The target is protein-N(pi)-phosphohistidine--D-fructose phosphotransferase.

Target sequence: MTTRAGRDEIQPFSSERNLHIVAVTACATGVAHTYMAAEQLEKLAKQYHFAIKIETQGVLGLKNPITDKDIFESELAIIASDITIDNPSRFDGCRILNVCINSLLLKPAEVIAAMRKSLNLPRGNVIDL

Starting nanobody, numbered sequentially along the chain: QVQLVESGGGLVQAGGSLRLSCGASGTNVSIQYAGWYRQASGKQRELVASIDEDGGTNYADSVKGRFTISRDNAKNTVYLQMNSLKPEDTAVYYCKARILSGGAYDDYWGQGTQVTVSS

A model of the two together, with the target as the first chain:
């Protein structure tokens, strides 16, 4: 199957299979948006061939927490949130990509482009999409 | 220039012990996170133990109770005490550290040291 129409060739982030991304999704008003964001991130990880672990923070509480081990192994943290996430200082010193949930759902190609940009910058950089 | 220098690998009989060391060289360096990984022949590299800036630790299930990670911030050194070694612990062991130097964070890997546990 060739690349999709109207788009450049889908390129993996790395020829190595150990690119690890961590993410947090959080929404103040709805569990559904938090899970939709997580599902979108998992879809992108499959499509672009990276490993991802996603913590969700919502009205039902925190699920699948990102640990210090996960952060240590990661190359980039994606904060897909409409609110301030719990314990944001744990990501100090990481590459951080901030994006609102709506942009992640509607503009995933821009998120991928921002991820590529962030991975080419030193650790500690923060990109607000 | 920051480097990680590893020592302590070697050949040991099952039931024995080894202590791995990983020292960060350089002036004004600070280890944020550090960990030990291992890779056995034909297998994927796995995290064995990690230690954060505050001394919190994490271990792979296969080594809990036998291995202990520790750090000495004054020496910028991280240790892995490996007790009750088994043949399945045979692997190349790598140190990885996230280090603040000159106001910037970077990740560093050691060169790897072979640990061989004979039965």
């Amino acid at each position: 199957m060739t690349t999709r129409a109207g788009r450049d060739e889908i390129q993996p982030f790395s020829s190595e299979r150990n690119l690890h991304i961590v993410a947090v999704t959080a929404c103040a008003t709805g569990v559904a948006h938090t899970y939709m964001a997580a599902e979108q991130l998992e879809k992108l990880a499959k499509q672009y061939h990276f490993a991802i672990k996603i913590e969700t923070q919502g009205v039902l509480g925190l699920k699948n927490p990102i640990t210090d081990k996960d952060i240590f192994e990661s190359e980039l943290a994606i904060i897909a949130s409409d609110i301030t996430i719990d314990n944001p200082s744990r990501f100090d010193g990481c590459r951080i990509l901030n994006v609102c949930i709506n942009s992640l759902l509607l503009k995933p190609a821009e998120v991928i482009a921002a991820m590529r940009k962030s991975l080419n910058l030193p650790r500690g950089n923060v990109i607000d999409l | 220039q920051v480097q990680l220098v590893e020592s302590g690998g070697g050949l040991v009989q099952a039931g024995g012990s080894l202590r791995l060391s990983c020292g960060a060289s350089g002036t004004n360096v600070s280890i944020q996170y550090a960990g030990w990984y291992r890779q056995a022949s034909g297998k994927q590299r796995e995290l064995v133990a990690s230690i954060d800036e505050d001394g919190g630790t994490n271990y792979a299930d296969s080594v809990k109770g036998r291995f202990t990670i520790s750090r000495d911030n004054a020496k910028n050194t991280v240790y892995l005490q490996m007790n009750s070694l088994k043949p399945e612990d045979t692997a190349v062991y790598y140190c990885k550290a996230r280090i603040l130097s000159g106001g910037a964070y970077d990740d560093y890997w050691g060169q790897g040291t072979q640990v061989t546990v004979s039965s």

All structures and binding outcomes here are computer predictions, not measurements.

The first variant makes Y33L in CDR1, D52F in CDR2, and Y105L and D106V in CDR3. It is predicted to bind more weakly than the starting design, which remains the incumbent, or best design so far. Originally Y33 rests on target D68 and F72, D52 lies by target D68, and Y105 meets target G93 and R123. Losing the tyrosine rings may cost packing, but the variant has no reliable pose to confirm it.

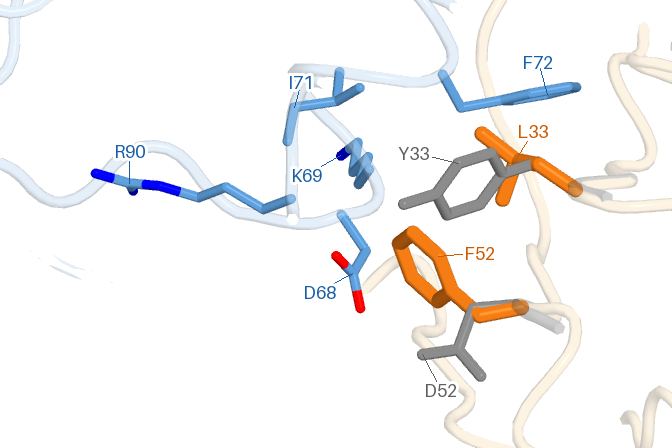
Y33L and D52F, overlaid on the earlier pose near target D68, K69 and F72, with old side chains gray, new ones orange and target residues blue. These views use one predicted model apiece and draw its polar contacts as dashes; a bond that most other predictions lack is treated as absent in the text.

The next variant pairs N58D in CDR2 with A104R in CDR3, and predicted binding weakens. N58 lies against target K69, while A104 has no lasting contact. An aspartate might complement that lysine, but the variant's placement is uncertain and the old contacts do not explain the loss.

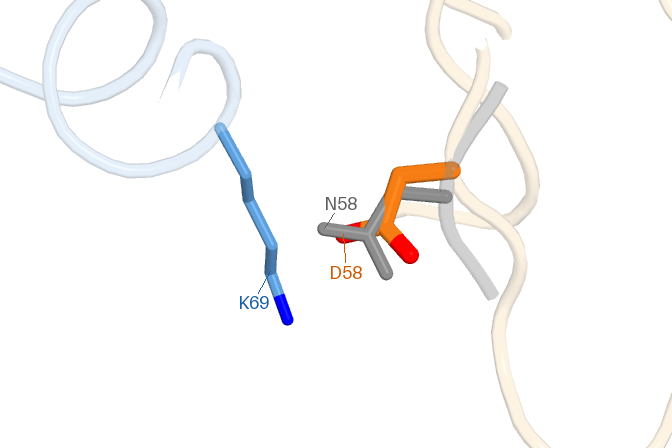
N58D beside target K69.

With D52G and the CDR3 edit R98V, the nanobody is predicted to bind more weakly. Glycine removes an acid near target D68, but valine cannot reproduce the hydrogen bonds from R98 to the target backbone at I71, F72 and S74. That loss plausibly outweighs any relief of repulsion, though no dependable pose emerges.

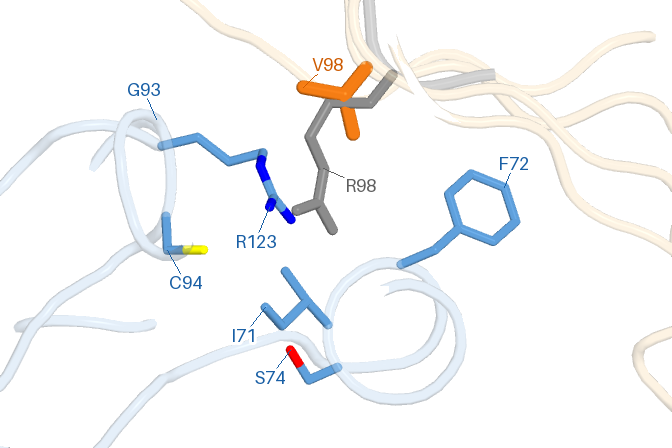
R98V near target I71, F72, S74 and R123.

Combining Q32N and Y33I in CDR1 with S101R and D107I in CDR3 gives a variant predicted to bind far more tightly. It becomes the incumbent with all four edits. The pose shifts, and I33 packs against target K69 as well as the D68 and F72 that tyrosine reached. I107 settles on target F72, giving up a salt bridge to target R123 but also an unfavorable approach to target E75. Position 32 loses its hydrogen bond to the backbone of target D92, and position 101 still has no steady partner. Elsewhere, binder E46 and S50 gain hydrogen bonds to target N18 and E73, respectively. Branched hydrocarbon around the target's phenylalanine may help, but no edit can be credited alone.

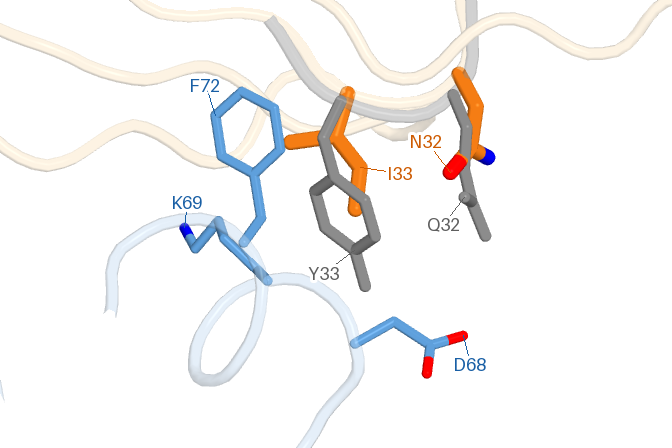
Y33I and Q32N near target D68, K69 and F72, with the old binder overlaid on the new pose.

Adding A104R and D106G in CDR3 tightens predicted binding, and both edits pass into the new incumbent. Neither position had a steady contact, and now only G106 grazes target D92. The pose shifts again: the hydrogen bonds from E46 and S50 go, framework Y37 returns to target F72, and R98 packs on target I71 while bonding to the backbone of target R90. The benefit may be indirect, through a more flexible loop or a less negative charge near target D92.

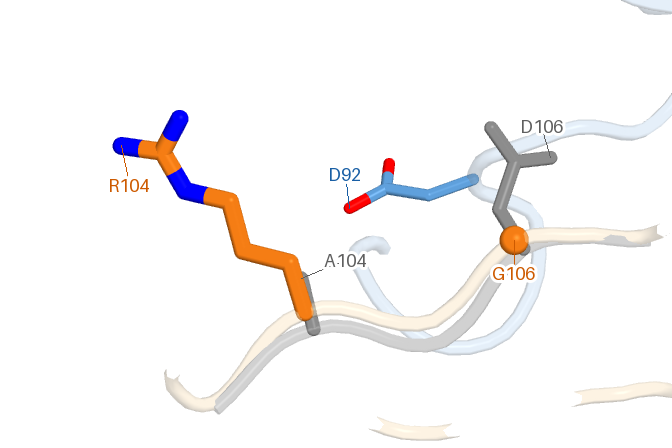
D106G and A104R near target D92, with the old binder overlaid on the new pose.

A variant carrying V29I and S30R in CDR1, along with N58D, is predicted to bind more tightly and becomes the incumbent. Positions 29 and 30 have no lasting contacts before or after. Where N58 only brushed target K69, D58 forms a salt bridge with it, despite the nearby target acid E73. This is the likeliest source of the gain, although it is not isolated. Notice that N58D and A104R lost together on the starting design, yet both are now carried forward. An edit's value appears to depend on the surrounding sequence and pose.

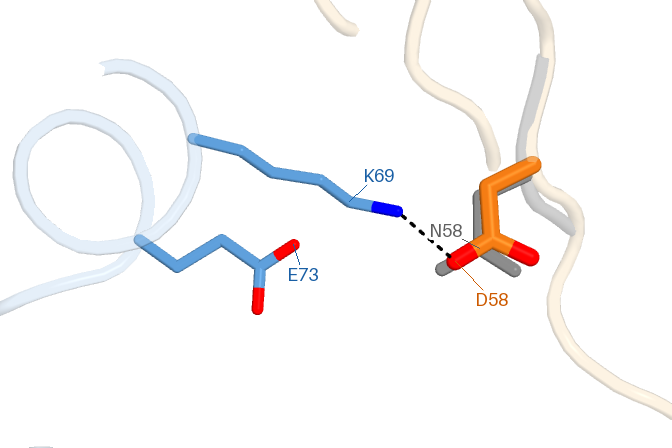
N58D with target K69 and E73.

The CDR3 edits A97L, R98K, R104L and G106A weaken predicted binding sharply. In the incumbent, R98 forms a salt bridge with target D68 while also engaging target I71 and R90; the other edited residues touch the target only lightly. Lysine keeps the charge but lacks arginine's broad hydrogen-bonding group, a possible cause that cannot be checked without a reliable pose.

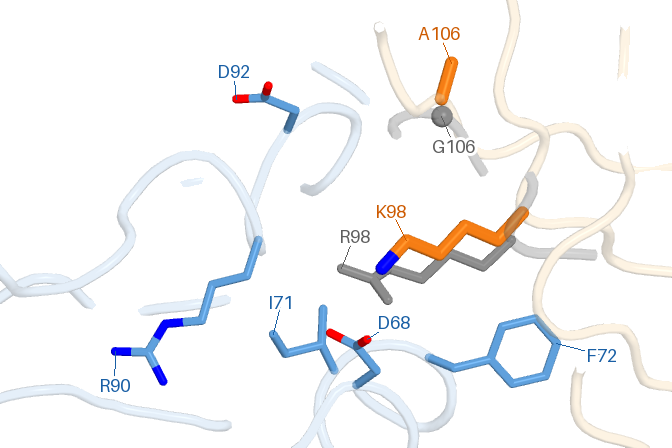
R98K and G106A near target D68, I71, R90 and D92.

Next come A34V in CDR1 and K96L, R98E and R104A in CDR3. This variant is predicted to bind far more weakly, and its placement is unresolved. K96 normally packs on target F72 and donates a hydrogen bond to its backbone, which a leucine side chain cannot do. Glutamate at 98 would also turn attraction to target D68 into repulsion.

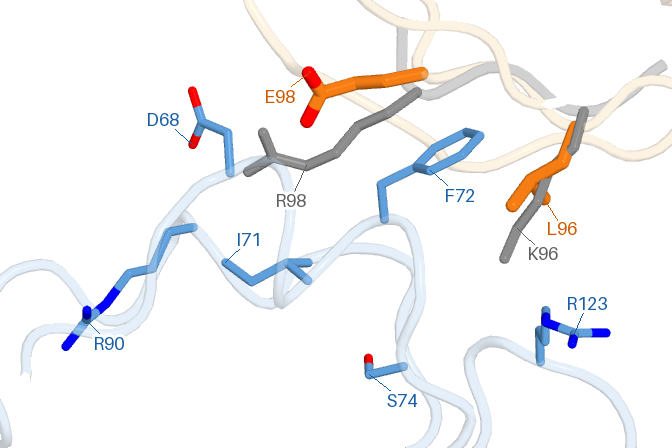
R98E and K96L, overlaid on the earlier pose near target D68, I71, F72 and R90.

Edits across the three loops, N28G, E53S, R104A and I107F, produce much weaker predicted binding. S53 removes a like charge near target D68, and F107 packs on target F72, G93, C94 and R123, where isoleucine made only glancing contact. However, N32, which in the incumbent has come to rest on target D68, loses that packing, and R98 loses its packing on target I71. A104 also drops a light touch on target D92. The larger ring may gain contacts at its neighbors' expense.

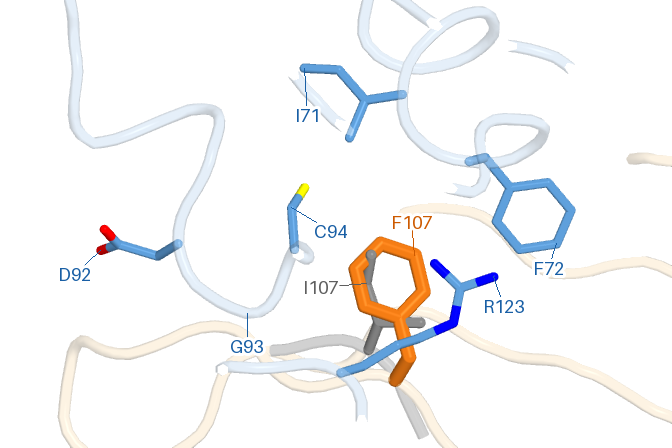
I107F among target F72, G93, C94 and R123.

The variant with N32Y, I33Q, S50E and I107H is expected to bind far more weakly. In the incumbent, N32 hydrogen-bonds to target D68 and I33 lies across target D68, K69 and F72. Extra bulk at 32, polarity at 33 and 107, or an acid at 50 in CDR2 could each disturb the fit; no trustworthy pose distinguishes them.

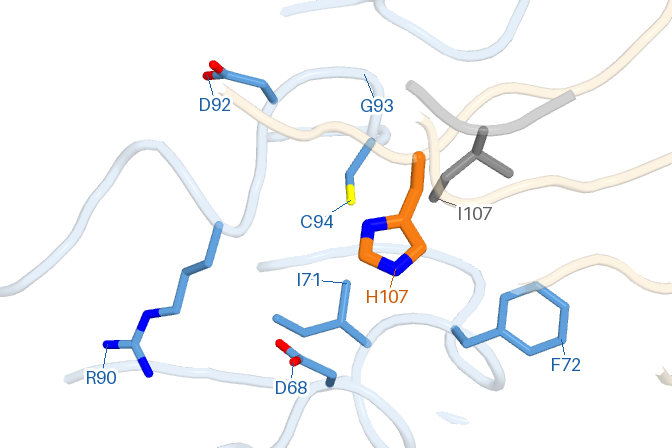
I107H near target I71, F72, G93 and C94.

Predicted binding falls steeply with N32H, K96S, A97Y and R98A. Serine and alanine are probably too short to reach the target backbone at F72 and R90 as K96 and R98 do, and the incumbent's bonds from 32 and 98 to target D68 are also at stake. The new contacts cannot be assigned with confidence.

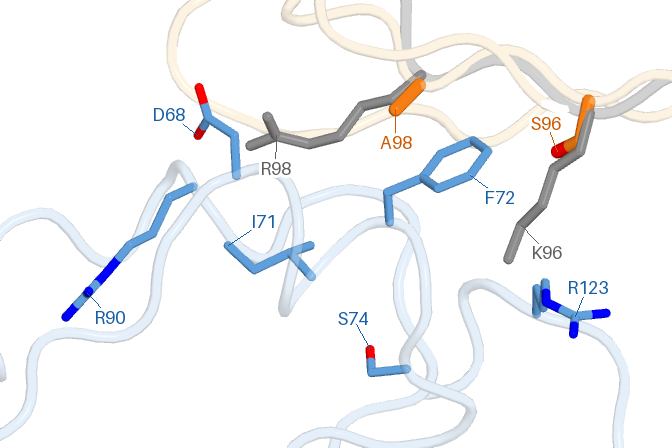
R98A and K96S, overlaid on the earlier pose near target D68, F72 and R90.

Together, S50D, K96L, R98V and G106A give a variant predicted to bind much more weakly. It is modelled on a different surface: D50 meets target G30 and V31, L96 lies on target M36, and V98 on target A32 and Y35. Removing the long basic side chains may release the nanobody from the patch around target F72, and the new contacts apparently do not compensate.

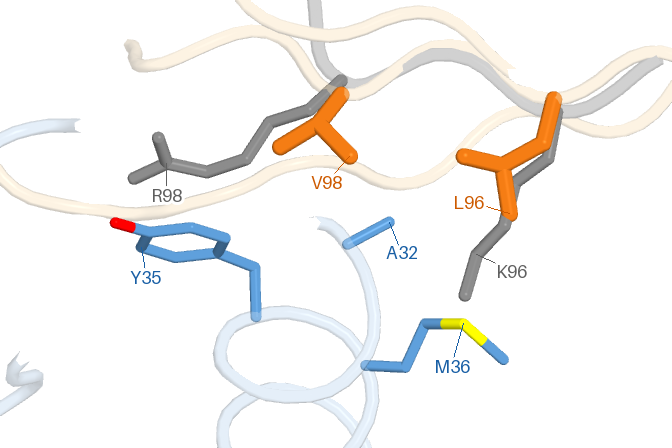
R98V and K96L near target A32, Y35 and M36, with the old binder overlaid on the new pose.

With R98K and R104N, the nanobody is predicted to bind far more weakly. K98 keeps the hydrogen bond to the backbone of target R90 but loses the salt bridge to target D68 and the packing on target I71. Binder N32 and I33 also lose hold of that aspartate, and position 104 no longer brushes target D92. Positive charge alone seems insufficient at 98, although R104N may share the blame.

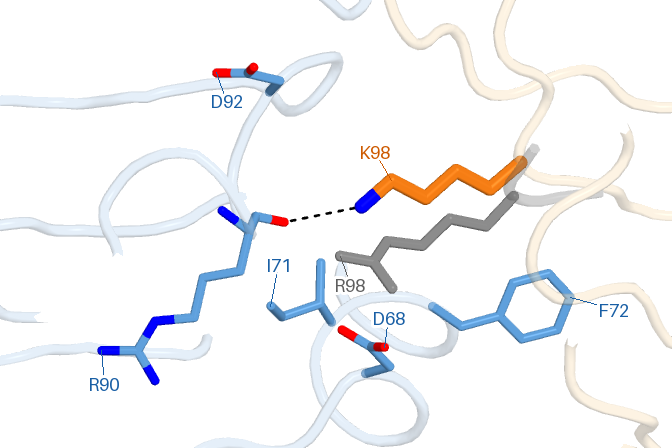
R98K among target D68, I71 and R90.

The CDR3 pair A97I and Y105E greatly weakens predicted binding. Position 97 skims target F72 with either side chain. Y105 lightly touches target S89, D92 and G93, whereas E105 gains a hydrogen bond to target S89 but brings its charge close to target D92. Repulsion between the acids may cost more than the bond returns.

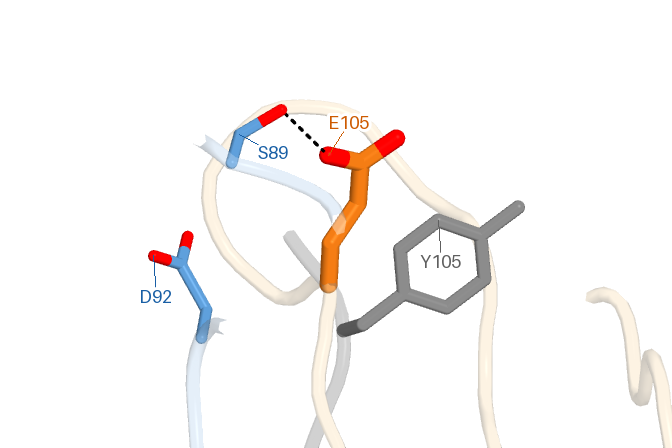
Y105E beside target S89 and D92.

A variant combining N32S, S50G and Y105S is predicted to bind far more weakly. All three side chains shrink: N32 had bonded to target D68, S50 had grazed target K69 and F72, and Y105 had skirted target S89 and D92. Lost reach is a reasonable explanation, but there is no secure pose to inspect.

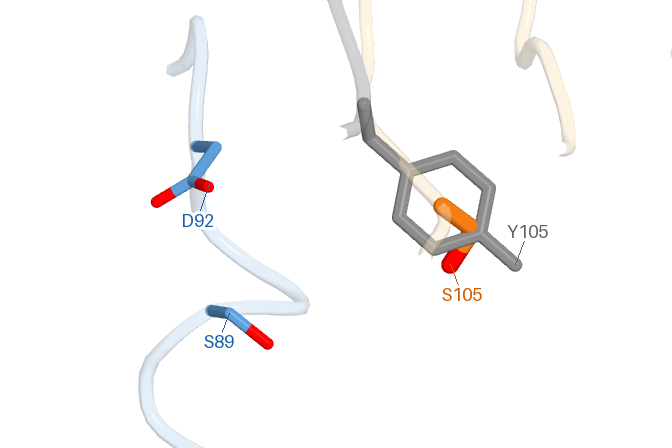
Y105S beside target S89 and D92.

When E53S and I107F are made on their own, the variant is predicted to bind more weakly. As before, S53 removes a charge near target D68 and F107 gains packing around target F72, while N32 and R98 lose packing on target D68 and I71, respectively. This pair is therefore enough to cause that trade. The drop is smaller than when N28G and R104A came too, suggesting that one or both added harm.

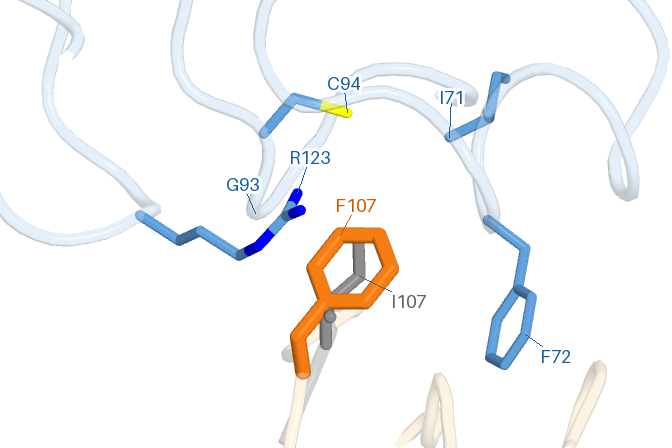
I107F among target I71, F72, G93, C94 and R123.

The edits N32T, G35W, S50D and R104Q leave predicted binding far weaker. G35 in CDR1 and S50 both graze target F72, so tryptophan may crowd that ring and aspartate may sit poorly beside it. Threonine may also miss the bond from N32 to target D68. With no reliable pose, these remain possibilities.

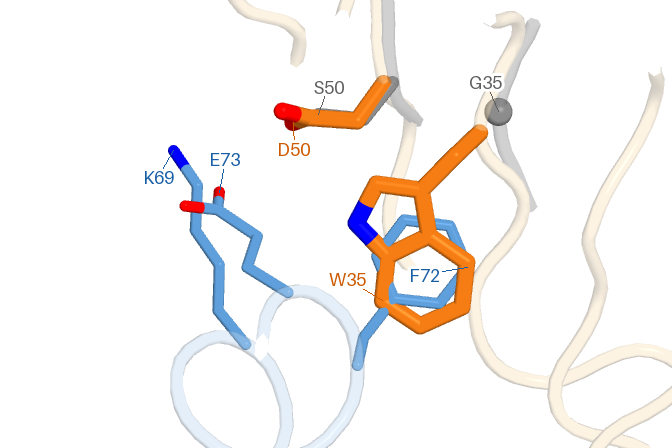
S50D and G35W, overlaid on the earlier pose near target K69, F72 and E73.

The best design overall is the sixth variant, predicted to bind far more tightly than the start. It carries V29I, S30R, Q32N, Y33I, N58D, S101R, A104R, D106G and D107I.

Final sequence: QVQLVESGGGLVQAGGSLRLSCGASGTNIRINIAGWYRQASGKQRELVASIDEDGGTDYADSVKGRFTISRDNAKNTVYLQMNSLKPEDTAVYYCKARILRGGRYGIYWGQGTQVTVSS

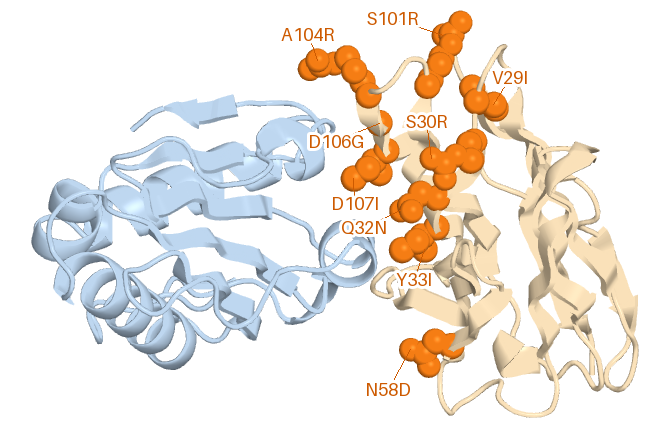
The final complex, with the target pale blue, the binder pale orange and side chains that differ from the start as orange spheres.

The predictions favor a binder that surrounds target F72 with packing groups and complements the nearby charges of target D68 and K69. In CDR3, that means arginine at 98, reaching target D68, I71 and the R90 backbone, and lysine at 96, against target F72 and its backbone. Every variant that replaces either is predicted to bind more weakly, though always with other edits present. In CDR1, the favored design has a small amide at 32 for target D68 and a branched hydrophobic side chain at 33. An aspartate at 58 pairs with target K69 in this pose, while framework Y37, Q44 and L47 rest on target F72, E16 and E73, respectively.

The predictions disfavor combinations that shorten or neutralize 96 and 98, substitute even lysine at 98, put an acid at 105 beside target D92, or replace I107 with a ring. They also give no support to extra bulk at 34, 35 or 97, or an acid at 50, all close to target F72. A new contact appears to be of little use if it loosens the hold on target D68 and I71.